# Nanobody mutations against an Aquitalea cupin protein

The target is a cupin domain-containing protein from Aquitalea, and the sequence used here may be one domain of it. The site combines a face of β-strands with the loops beside them.

Target sequence: MTSITHFSKTVTPVEDRPRADRLLQGNPLRHTWTHYETTDQLLSCGVWACGTGAWRIQFADDKHEFFCVIEGLVRLHDEAGGVVEVGAGEAAVIPAGFVGVFEVVAPVKKYFVVCQMPDRSAA

Starting nanobody (VHH) sequence: QVQLVETGGGLVQAGGSLRLSCATSGFTSGIYFVGWYRQAPGKERELVASILRERNYYYADSVKGRFTISRDNAKNTISLEMNSLKPDDTAVYYCNIVPISNLGKNNWGQGTQVTVSS

Predicted starting complex, target first:
Amino acid sequence: MTSITHFSKTVTPVEDRPRADRLLQGNPLRHTWTHYETTDQLLSCGVWACGTGAWRIQFADDKHEFFCVIEGLVRLHDEAGGVVEVGAGEAAVIPAGFVGVFEVVAPVKKYFVVCQMPDRSAA
Amino acid sequence: QVQLVETGGGLVQAGGSLRLSCATSGFTSGIYFVGWYRQAPGKERELVASILRERNYYYADSVKGRFTISRDNAKNTISLEMNSLKPDDTAVYYCNIVPISNLGKNNWGQGTQVTVSS
């Protein structure tokens, strides 16, 4: 039976930290509550929280992330020197192939949707 | 090609001081990040001190108040002043510089050994 997933249900978070070879500031503890994930793992959704810090990110060519900040402030830095700030109540997309820095300026909690769009063979 | 050379390591007694230096060459764009990391045998590399965008300083709790990172743009050098050294500071120390034009790649030097004896 297909049913609606509400994010109010209790989920045990996965804890981690940024990889040392990508870490630029801090040593923030990150929590990921995955509330919904398809069986092929191409779509996952939930809540994410992180303390202050900054680390390099490089998205695969098929990975996109939508997120909406519940509280806190993040900055996304690109290789052209651009900076995008996303604060509480605001949303953004990190597109496939993005190379840059994810900075947590104030401790953040966000809703996220990660989608991986696998290559399709020509028909 | 970016090249980094760390110097200034050595053997020192606990309570002593060392100054590490990282000479840089090959950069053609602005520097986004400079940092010092260390790796003790059997442990993961850890961030010790950094400067992000020339103004956001960070120090690991284990070195706060004892270590000072600085950058001299005119000499293209990054320094780590280490005071009140402890045996737990023993590690290979690496500098890393990330230019704005290539945020996806680390630029590590070869490292310099710091050994702190009791």
């Amino acid at each position: 039976m297909t049913s609606i997933t509400h994010f109010s249900k209790t989920v045990t978070p996965v804890e981690d930290r940024p990889r040392a070879d990508r870490l630029l500031q801090g040593n923030p503890l990150r929590h990921t509550w995955t509330h919904y994930e398809t069986t092929d793992q191409l779509l996952s959704c939930g809540v994410w929280a992180c303390g202050t810090g900054a680390w390099r990110i490089q998205f695969a060519d098929d990975k996109h992330e939508f997120f909406c900040v519940i509280e806190g402030l993040v900055r996304l830095h690109d290789e052209a020197g651009g900076v995008v700030e996303v604060g509480a109540g605001e949303a953004a997309v990190i597109p496939a192939g993005f190379v840059g820095v994810f900075e947590v300026v104030a401790p953040v909690k966000k809703y996220f949707v990660v989608c991986q769009m696998p290559d399709r063979s020509a028909a | 090609q970016v090249q980094l050379v760390e110097t200034g390591g050595g053997l020192v007694q606990a309570g002593g001081s060392l100054r590490l230096s990282c000479a840089t060459s090959g950069f053609t764009s602005g520097i986004y990040f400079v940092g010092w990391y260390r790796q003790a045998p059997g442990k993961e590399r850890e961030l010790v001190a950094s400067i992000l965008r020339e103004r956001n300083y960070y120090y690991a709790d284990s070195v706060k108040g004892r270590f000072t990172i600085s950058r001299d743009n005119a000499k293209n050098t990054i320094s780590l002043e280490m005071n009140s050294l402890k045996p737990d500071d023993t590690a290979v120390y690496y500098c890393n510089i990330v230019p704005i034009s290539n945020l996806g790649k680390n630029n590590w030097g070869q490292g310099t050994q710091v050994t702190v004896s009791s």

Residues are numbered sequentially along each chain, not by an antibody scheme. On the target, one side of the site is the loop from Asp21 to Asn27. The other includes the strand residues Arg56, His77, Gly100 and Val101, along with the acidic pair Asp78 and Glu79. The nanobody's CDR2 lies mainly against the loop, while CDR1 and CDR3 reach both sides.

Nothing here is measured: the structures are predicted, and each effect is judged by a model's score for the interface. Every variant is built on the best design so far, called the baseline, and its mutations are carried forward only if it outranks that design. All mutations are in the nanobody.

## Phe33→Lys/Asn106→Ser

What happens with lysine at position 33 in CDR1 and serine at 106 in CDR3? The variant ranks far lower than the starting design, and the model cannot place it confidently on the target.

In the baseline, Phe33 rests against target Leu24, while Asn106 hydrogen-bonds to target Arg56 and the backbone of target Asp21. Lysine brings a charge to a hydrophobic contact, and serine may be too short to bridge both partners. Either mutation could be responsible.

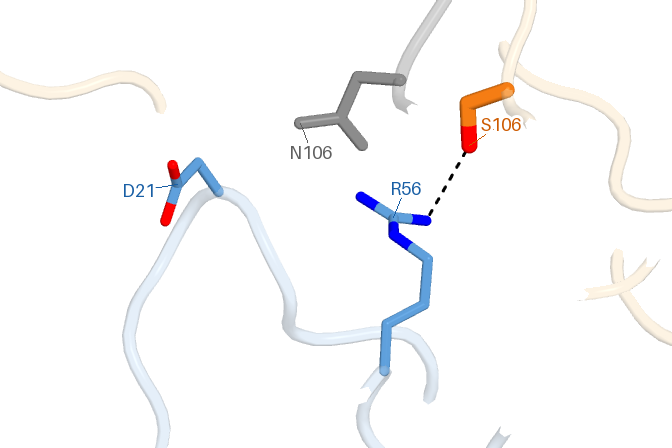
Asn106→Ser beside target Asp21 and Arg56, with the old side chain in gray, the new one in orange and target residues in blue. Throughout, dashed lines are the polar contacts of just the one model drawn; some don't hold up in repeat predictions, and the text doesn't count them.

## Tyr58→Asn

Can asparagine stand in for this CDR2 tyrosine? The variant is predicted to bind much more weakly, again with no reliable docked structure.

Tyr58 lies against Gln25 and Gly26 of the target loop. Glycine has no side chain, so it leaves backbone exposed for a flat ring to cover. The small, polar asparagine probably cannot supply that surface.

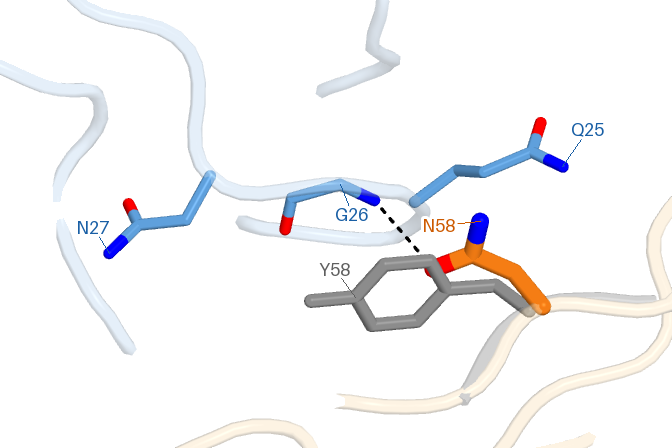
Tyr58→Asn with target Gln25, Gly26 and Asn27.

## Ser101→Lys

What does a positive charge do at this CDR3 position? The score is essentially unchanged, so Ser101 stays.

Serine only grazes target Glu79, and lysine does the same. Opposite charges could attract, but no salt bridge appears in the model.

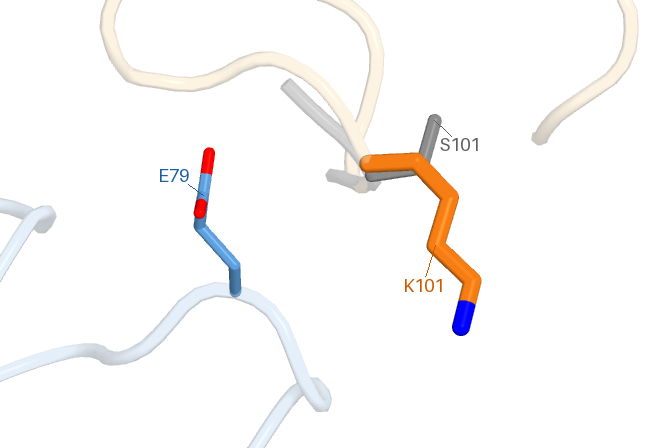
Ser101→Lys near target Glu79.

## Ser101→Thr/Gly104→Asp

How does CDR3 respond to threonine at 101 and aspartate at 104? The pair is computed to be unfavorable.

Thr101 remains at the fringe of the interface. Asp104 keeps the backbone hydrogen bond that glycine makes to target Arg56, but places a negative charge near target Glu79. Repulsion or the loss of glycine's flexibility could explain the result, though neither mutation is tested alone.

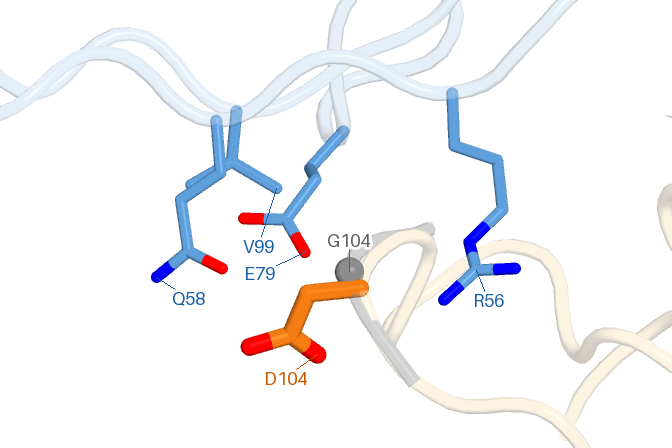
Gly104→Asp among target Arg56, Gln58, Glu79 and Val99.

## Tyr32→Phe/Tyr58→His

What if two tyrosines, in CDR1 and CDR2, become other aromatic residues? This variant ranks level with the baseline and is not kept.

Phe32 loses tyrosine's hydrogen bond to target His77 but still packs against that residue and target Val101. His58 covers target Gln25 and Gly26 and adds a hydrogen bond to the Gly26 backbone. Elsewhere, the nanobody's Leu103 gains contact with target His77 and Val101, while its Trp108 leaves target Asp21. A level result can mean two neutral mutations or two that cancel.

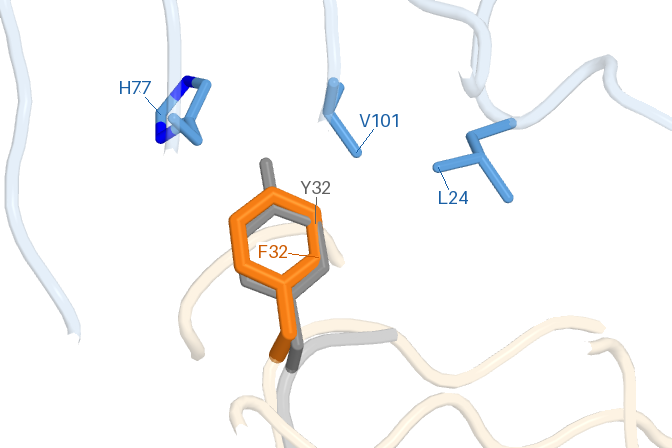
Tyr32→Phe with target Leu24, His77 and Val101.

## Tyr32→Phe

How does Phe32 fare by itself? It is expected to enhance affinity, and the variant becomes the new baseline.

As before, the ring stays against target His77 and Val101 without the hydrogen bond, Leu103 gains contact with both, and Trp108 loses target Asp21. Removing the hydroxyl may let the two hydrophobic side chains settle more closely on this patch. The comparison also suggests that His58 offsets the benefit in the preceding variant, despite its extra hydrogen bond.

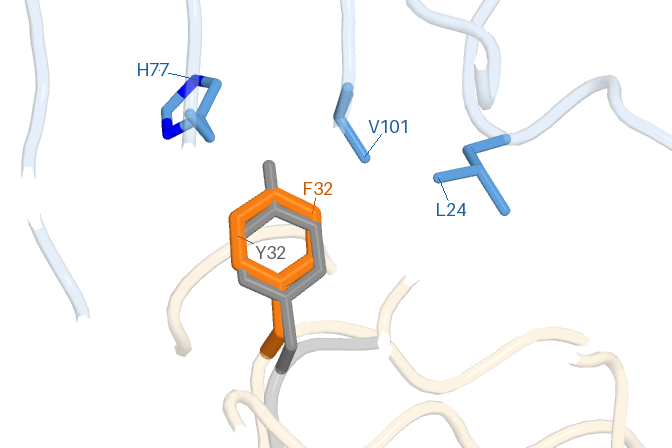
Tyr32→Phe against target Leu24, His77 and Val101.

## Ile100→Val/Asn102→Asp

Do a smaller side chain at 100 and an acid at 102 matter in CDR3? Together they leave predicted affinity about the same, and neither is carried forward here.

Isoleucine and valine alike merely brush target Asp78, Glu79 and Gly81. Asn102 has only slight contact with target Glu79, and aspartate puts a like charge close to it. Meanwhile, the nanobody's Lys105 gains a backbone hydrogen bond to target Arg56, and Trp108 returns to target Asp21. Any repulsion is apparently small or compensated.

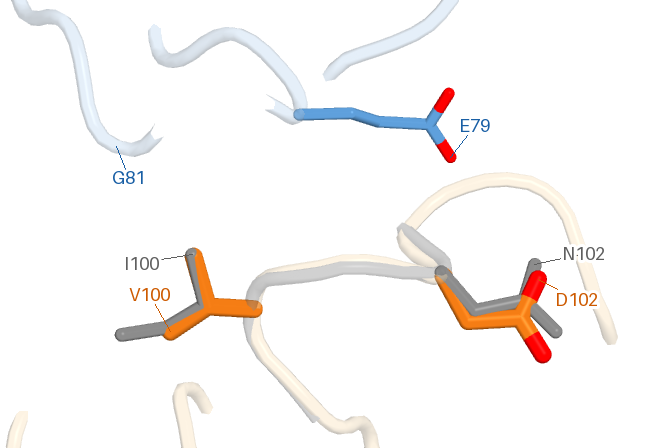
Ile100→Val/Asn102→Asp near target Glu79 and Gly81.

## Tyr58→Asn/Asn106→Gly

What follows from shrinking side chains in both CDR2 and CDR3? The variant is far inferior by the score.

Asn58 touches target Gln25 and hydrogen-bonds to the backbone of target Gly26, but no longer packs over that glycine. Gly106 loses both of asparagine's hydrogen bonds, to target Asp21 and Arg56, and is left barely reaching Arg56. Two separate parts of the interface lose contacts at once.

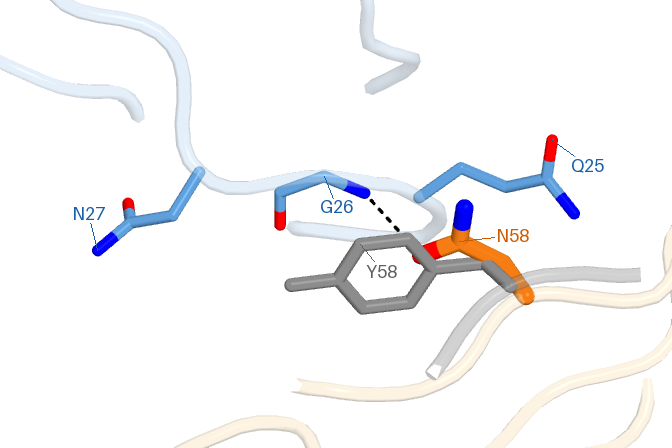
Tyr58→Asn beside target Gln25, Gly26 and Asn27.

## Tyr58→Asn on the Phe32 baseline

What does Asn58 do alone, now that Phe32 is present? It is expected to reduce affinity, so tyrosine stays.

Asparagine again trades packing on target Gly26 for a hydrogen bond to its backbone, which seems a poor substitute for the ring. The drop is smaller than with Gly106 included, suggesting that Asn106 makes a contribution of its own.

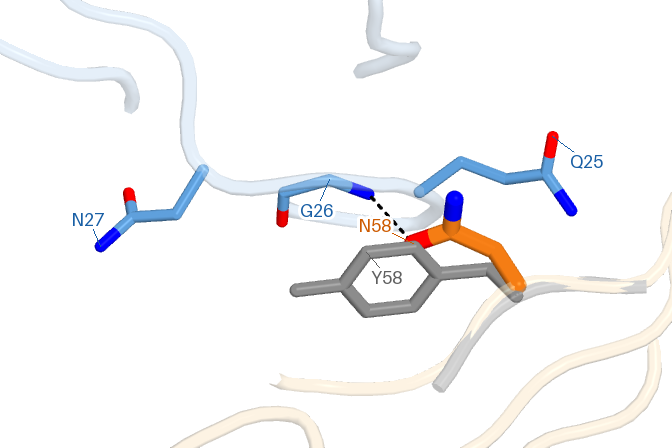
Tyr58→Asn at the target loop of Gln25, Gly26 and Asn27.

## Tyr58→Asn/Ser101→Lys

And if Asn58 is paired with lysine at 101? The combination ranks much lower than the baseline.

Asn58 makes the same trade, and Lys101 still only skims target Glu79. The nanobody's Ser50 also loses a hydrogen bond to target Gln25, which may further loosen CDR2. Lys101 alone is neutral on the starting design, and its contacts do not explain why this pair falls further than Asn58 alone.

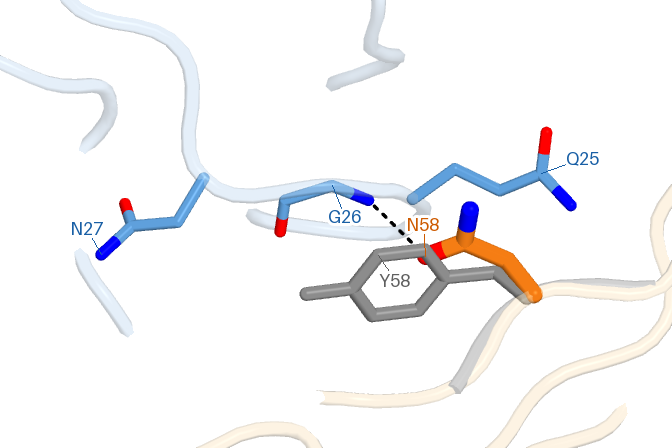
Tyr58→Asn next to target Gln25, Gly26 and Asn27.

## Phe32→Ser/Asn106→Tyr

What comes of removing a ring from CDR1 and adding one to CDR3? Weaker binding is predicted, and the baseline stands.

Ser32 has no stable contact with the target, giving up phenylalanine's packing on His77 and Val101. The nanobody's Leu103 also loses target His77. Tyr106 lies against target Arg56 but forms neither of asparagine's hydrogen bonds. Both mutations remove plausible anchors, and their costs cannot be separated.

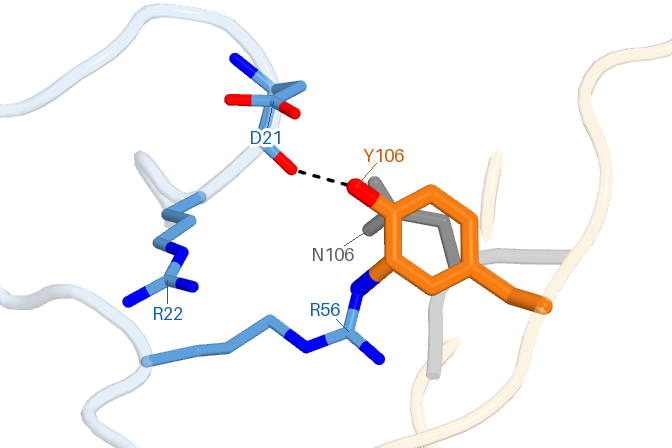
Asn106→Tyr with target Asp21, Arg22 and Arg56.

## Ser50→Met/Asn102→Val

How do hydrophobic residues fare at 50 in CDR2 and 102 in CDR3? They are computed to be strongly unfavorable, and the model finds no convincing way to dock the variant.

In the baseline, Ser50 hydrogen-bonds to target Gln25 and the backbone of target Leu24, whereas Asn102 hardly meets target Glu79. Methionine is larger and lacks the hydroxyl, making it the likelier cause, although Val102 cannot be excluded.

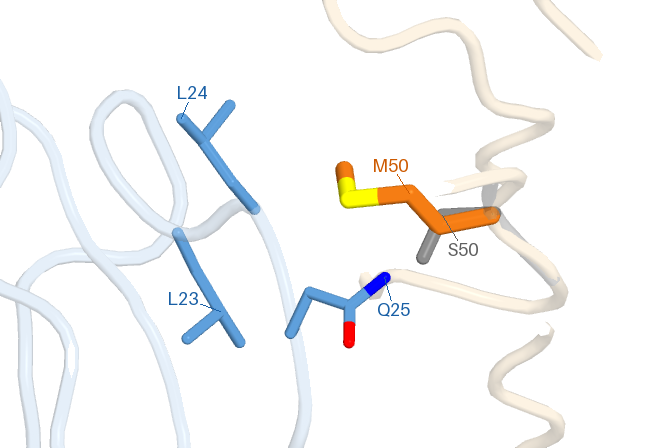
Ser50→Met near target Leu23, Leu24 and Gln25, with the variant laid onto the earlier design's pose.

## Phe33→Ala/Asn102→Asp

What is the effect of alanine at 33 in CDR1 together with aspartate at 102? The variant is superior by the score. Both mutations join Phe32 in the new baseline.

Ala33 still touches target Leu24, and the neighboring Phe32 now reaches it too. Asn106 adds packing against target Asp21 and Arg56. Asp102 again sits near the like charge of target Glu79. A smaller residue at 33 may let the nanobody seat more closely. That reading fits the neutral result for Asp102 with Val100, but neither mutation is isolated, so the gain belongs to the pair.

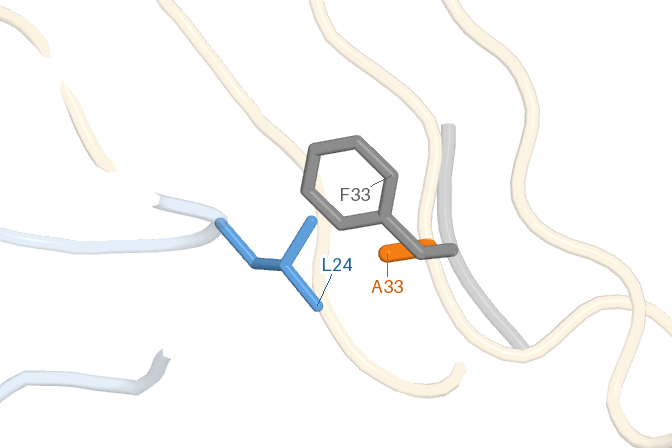
Phe33→Ala against target Leu24.

## Leu103→Lys

How does lysine compare with leucine at this CDR3 position? The variant ranks lower and is set aside.

Leu103 packs against target Asp78, Glu79, Gly100 and Val101, and its backbone hydrogen-bonds to Glu79. Lysine keeps that bond and the Gly100 and Val101 contacts, but exchanges the packing on the two acids for a hydrogen bond to the Asp78 backbone. New contacts from the nanobody's Val98 to target Leu24 and Arg56 do not make up the difference. Despite the nearby acids, this spot appears to favor hydrophobic bulk over a positive charge.

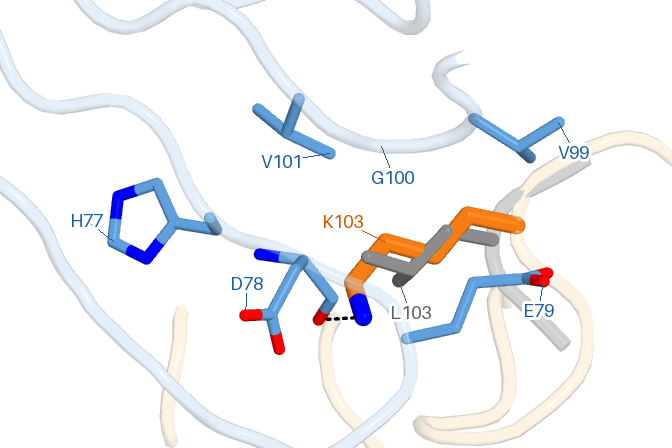
Leu103→Lys among target His77, Asp78, Glu79, Val99, Gly100 and Val101.

## Ser50→Arg/Leu103→Val

What happens with arginine at 50 and valine at 103? A large loss of affinity is predicted, with no dependable structure for the complex.

Arginine may be too bulky for the place where Ser50 bonds to target Leu24 and Gln25, as methionine may be. Valine is shorter than leucine and might not span the surface from target Asp78 to Val101. Either or both could account for the loss.

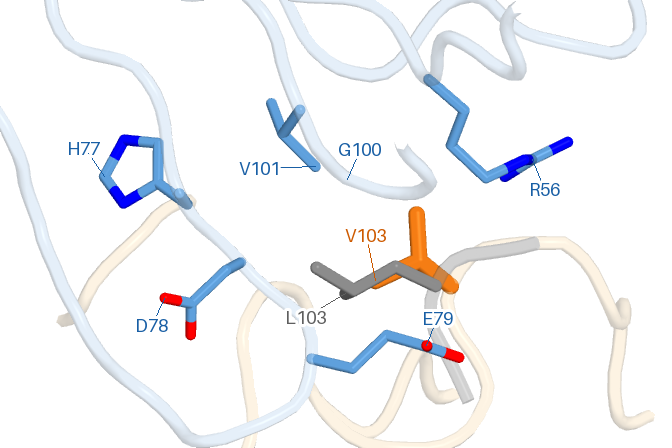
Leu103→Val with target Arg56, His77, Asp78, Glu79, Gly100 and Val101.

## Leu103→Phe

What about an aromatic ring at 103? The score is about the same, so leucine remains.

Phe103 retains leucine's contacts, extends to target His77 and adds a backbone hydrogen bond to target Arg56. The nanobody's Asp102 is also no longer close to target Glu79. The position seems to accept a larger hydrophobic side chain, but the contacts do not explain why these changes bring no gain.

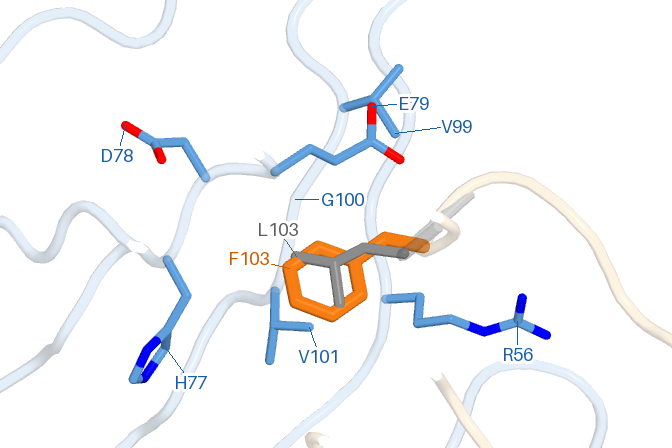
Leu103→Phe among target Arg56, His77, Asp78, Glu79, Val99, Gly100 and Val101.

## The resulting design

The best design overall carries Tyr32→Phe/Phe33→Ala/Asn102→Asp. It ranks far higher than the starting nanobody, and its interface is predicted with confidence.

Final sequence: QVQLVETGGGLVQAGGSLRLSCATSGFTSGIFAVGWYRQAPGKERELVASILRERNYYYADSVKGRFTISRDNAKNTISLEMNSLKPDDTAVYYCNIVPISDLGKNNWGQGTQVTVSS

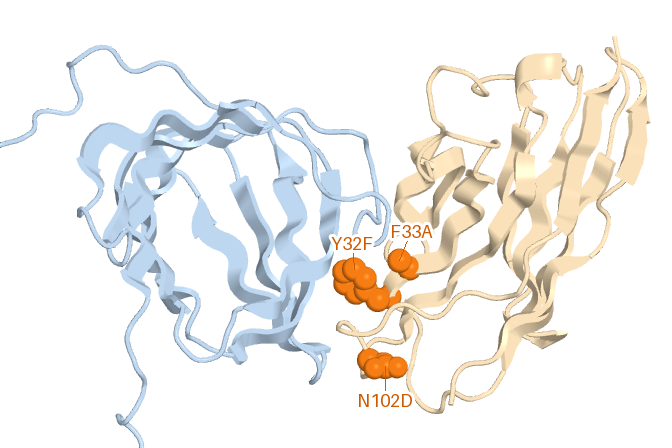
The whole final complex, with the target in pale blue, the nanobody in pale orange and the side chains that differ from the start as orange spheres.

## What this target wants from a binder

On the strand face, the predictions favor hydrophobic side chains: phenylalanine at nanobody position 32 against target His77 and Val101, and leucine or phenylalanine at 103 across target Asp78, Glu79, Gly100 and Val101. Asparagine is the preferred residue at 106, where it bridges target Asp21 and Arg56.

Along the target loop, they favor tyrosine at 58 over Gln25 and Gly26, and the small, hydrogen-bonding serine at 50. Alanine at 33 suits target Leu24, at least alongside Asp102. The framework residues Tyr37, Leu47 and Trp108, and the CDR2 residues Leu52, Arg53 and Asn56, also contact the target but are untested. Nanobody positions 100 to 102 make only marginal contact and tolerate some substitutions.

The predictions argue most directly against asparagine at 58 and lysine at 103, where a new hydrogen bond comes at the expense of packing. On evidence from paired mutations only, they also discourage large residues at 50, serine at 32, lysine at 33, valine at 103, aspartate at 104 and replacement of Asn106.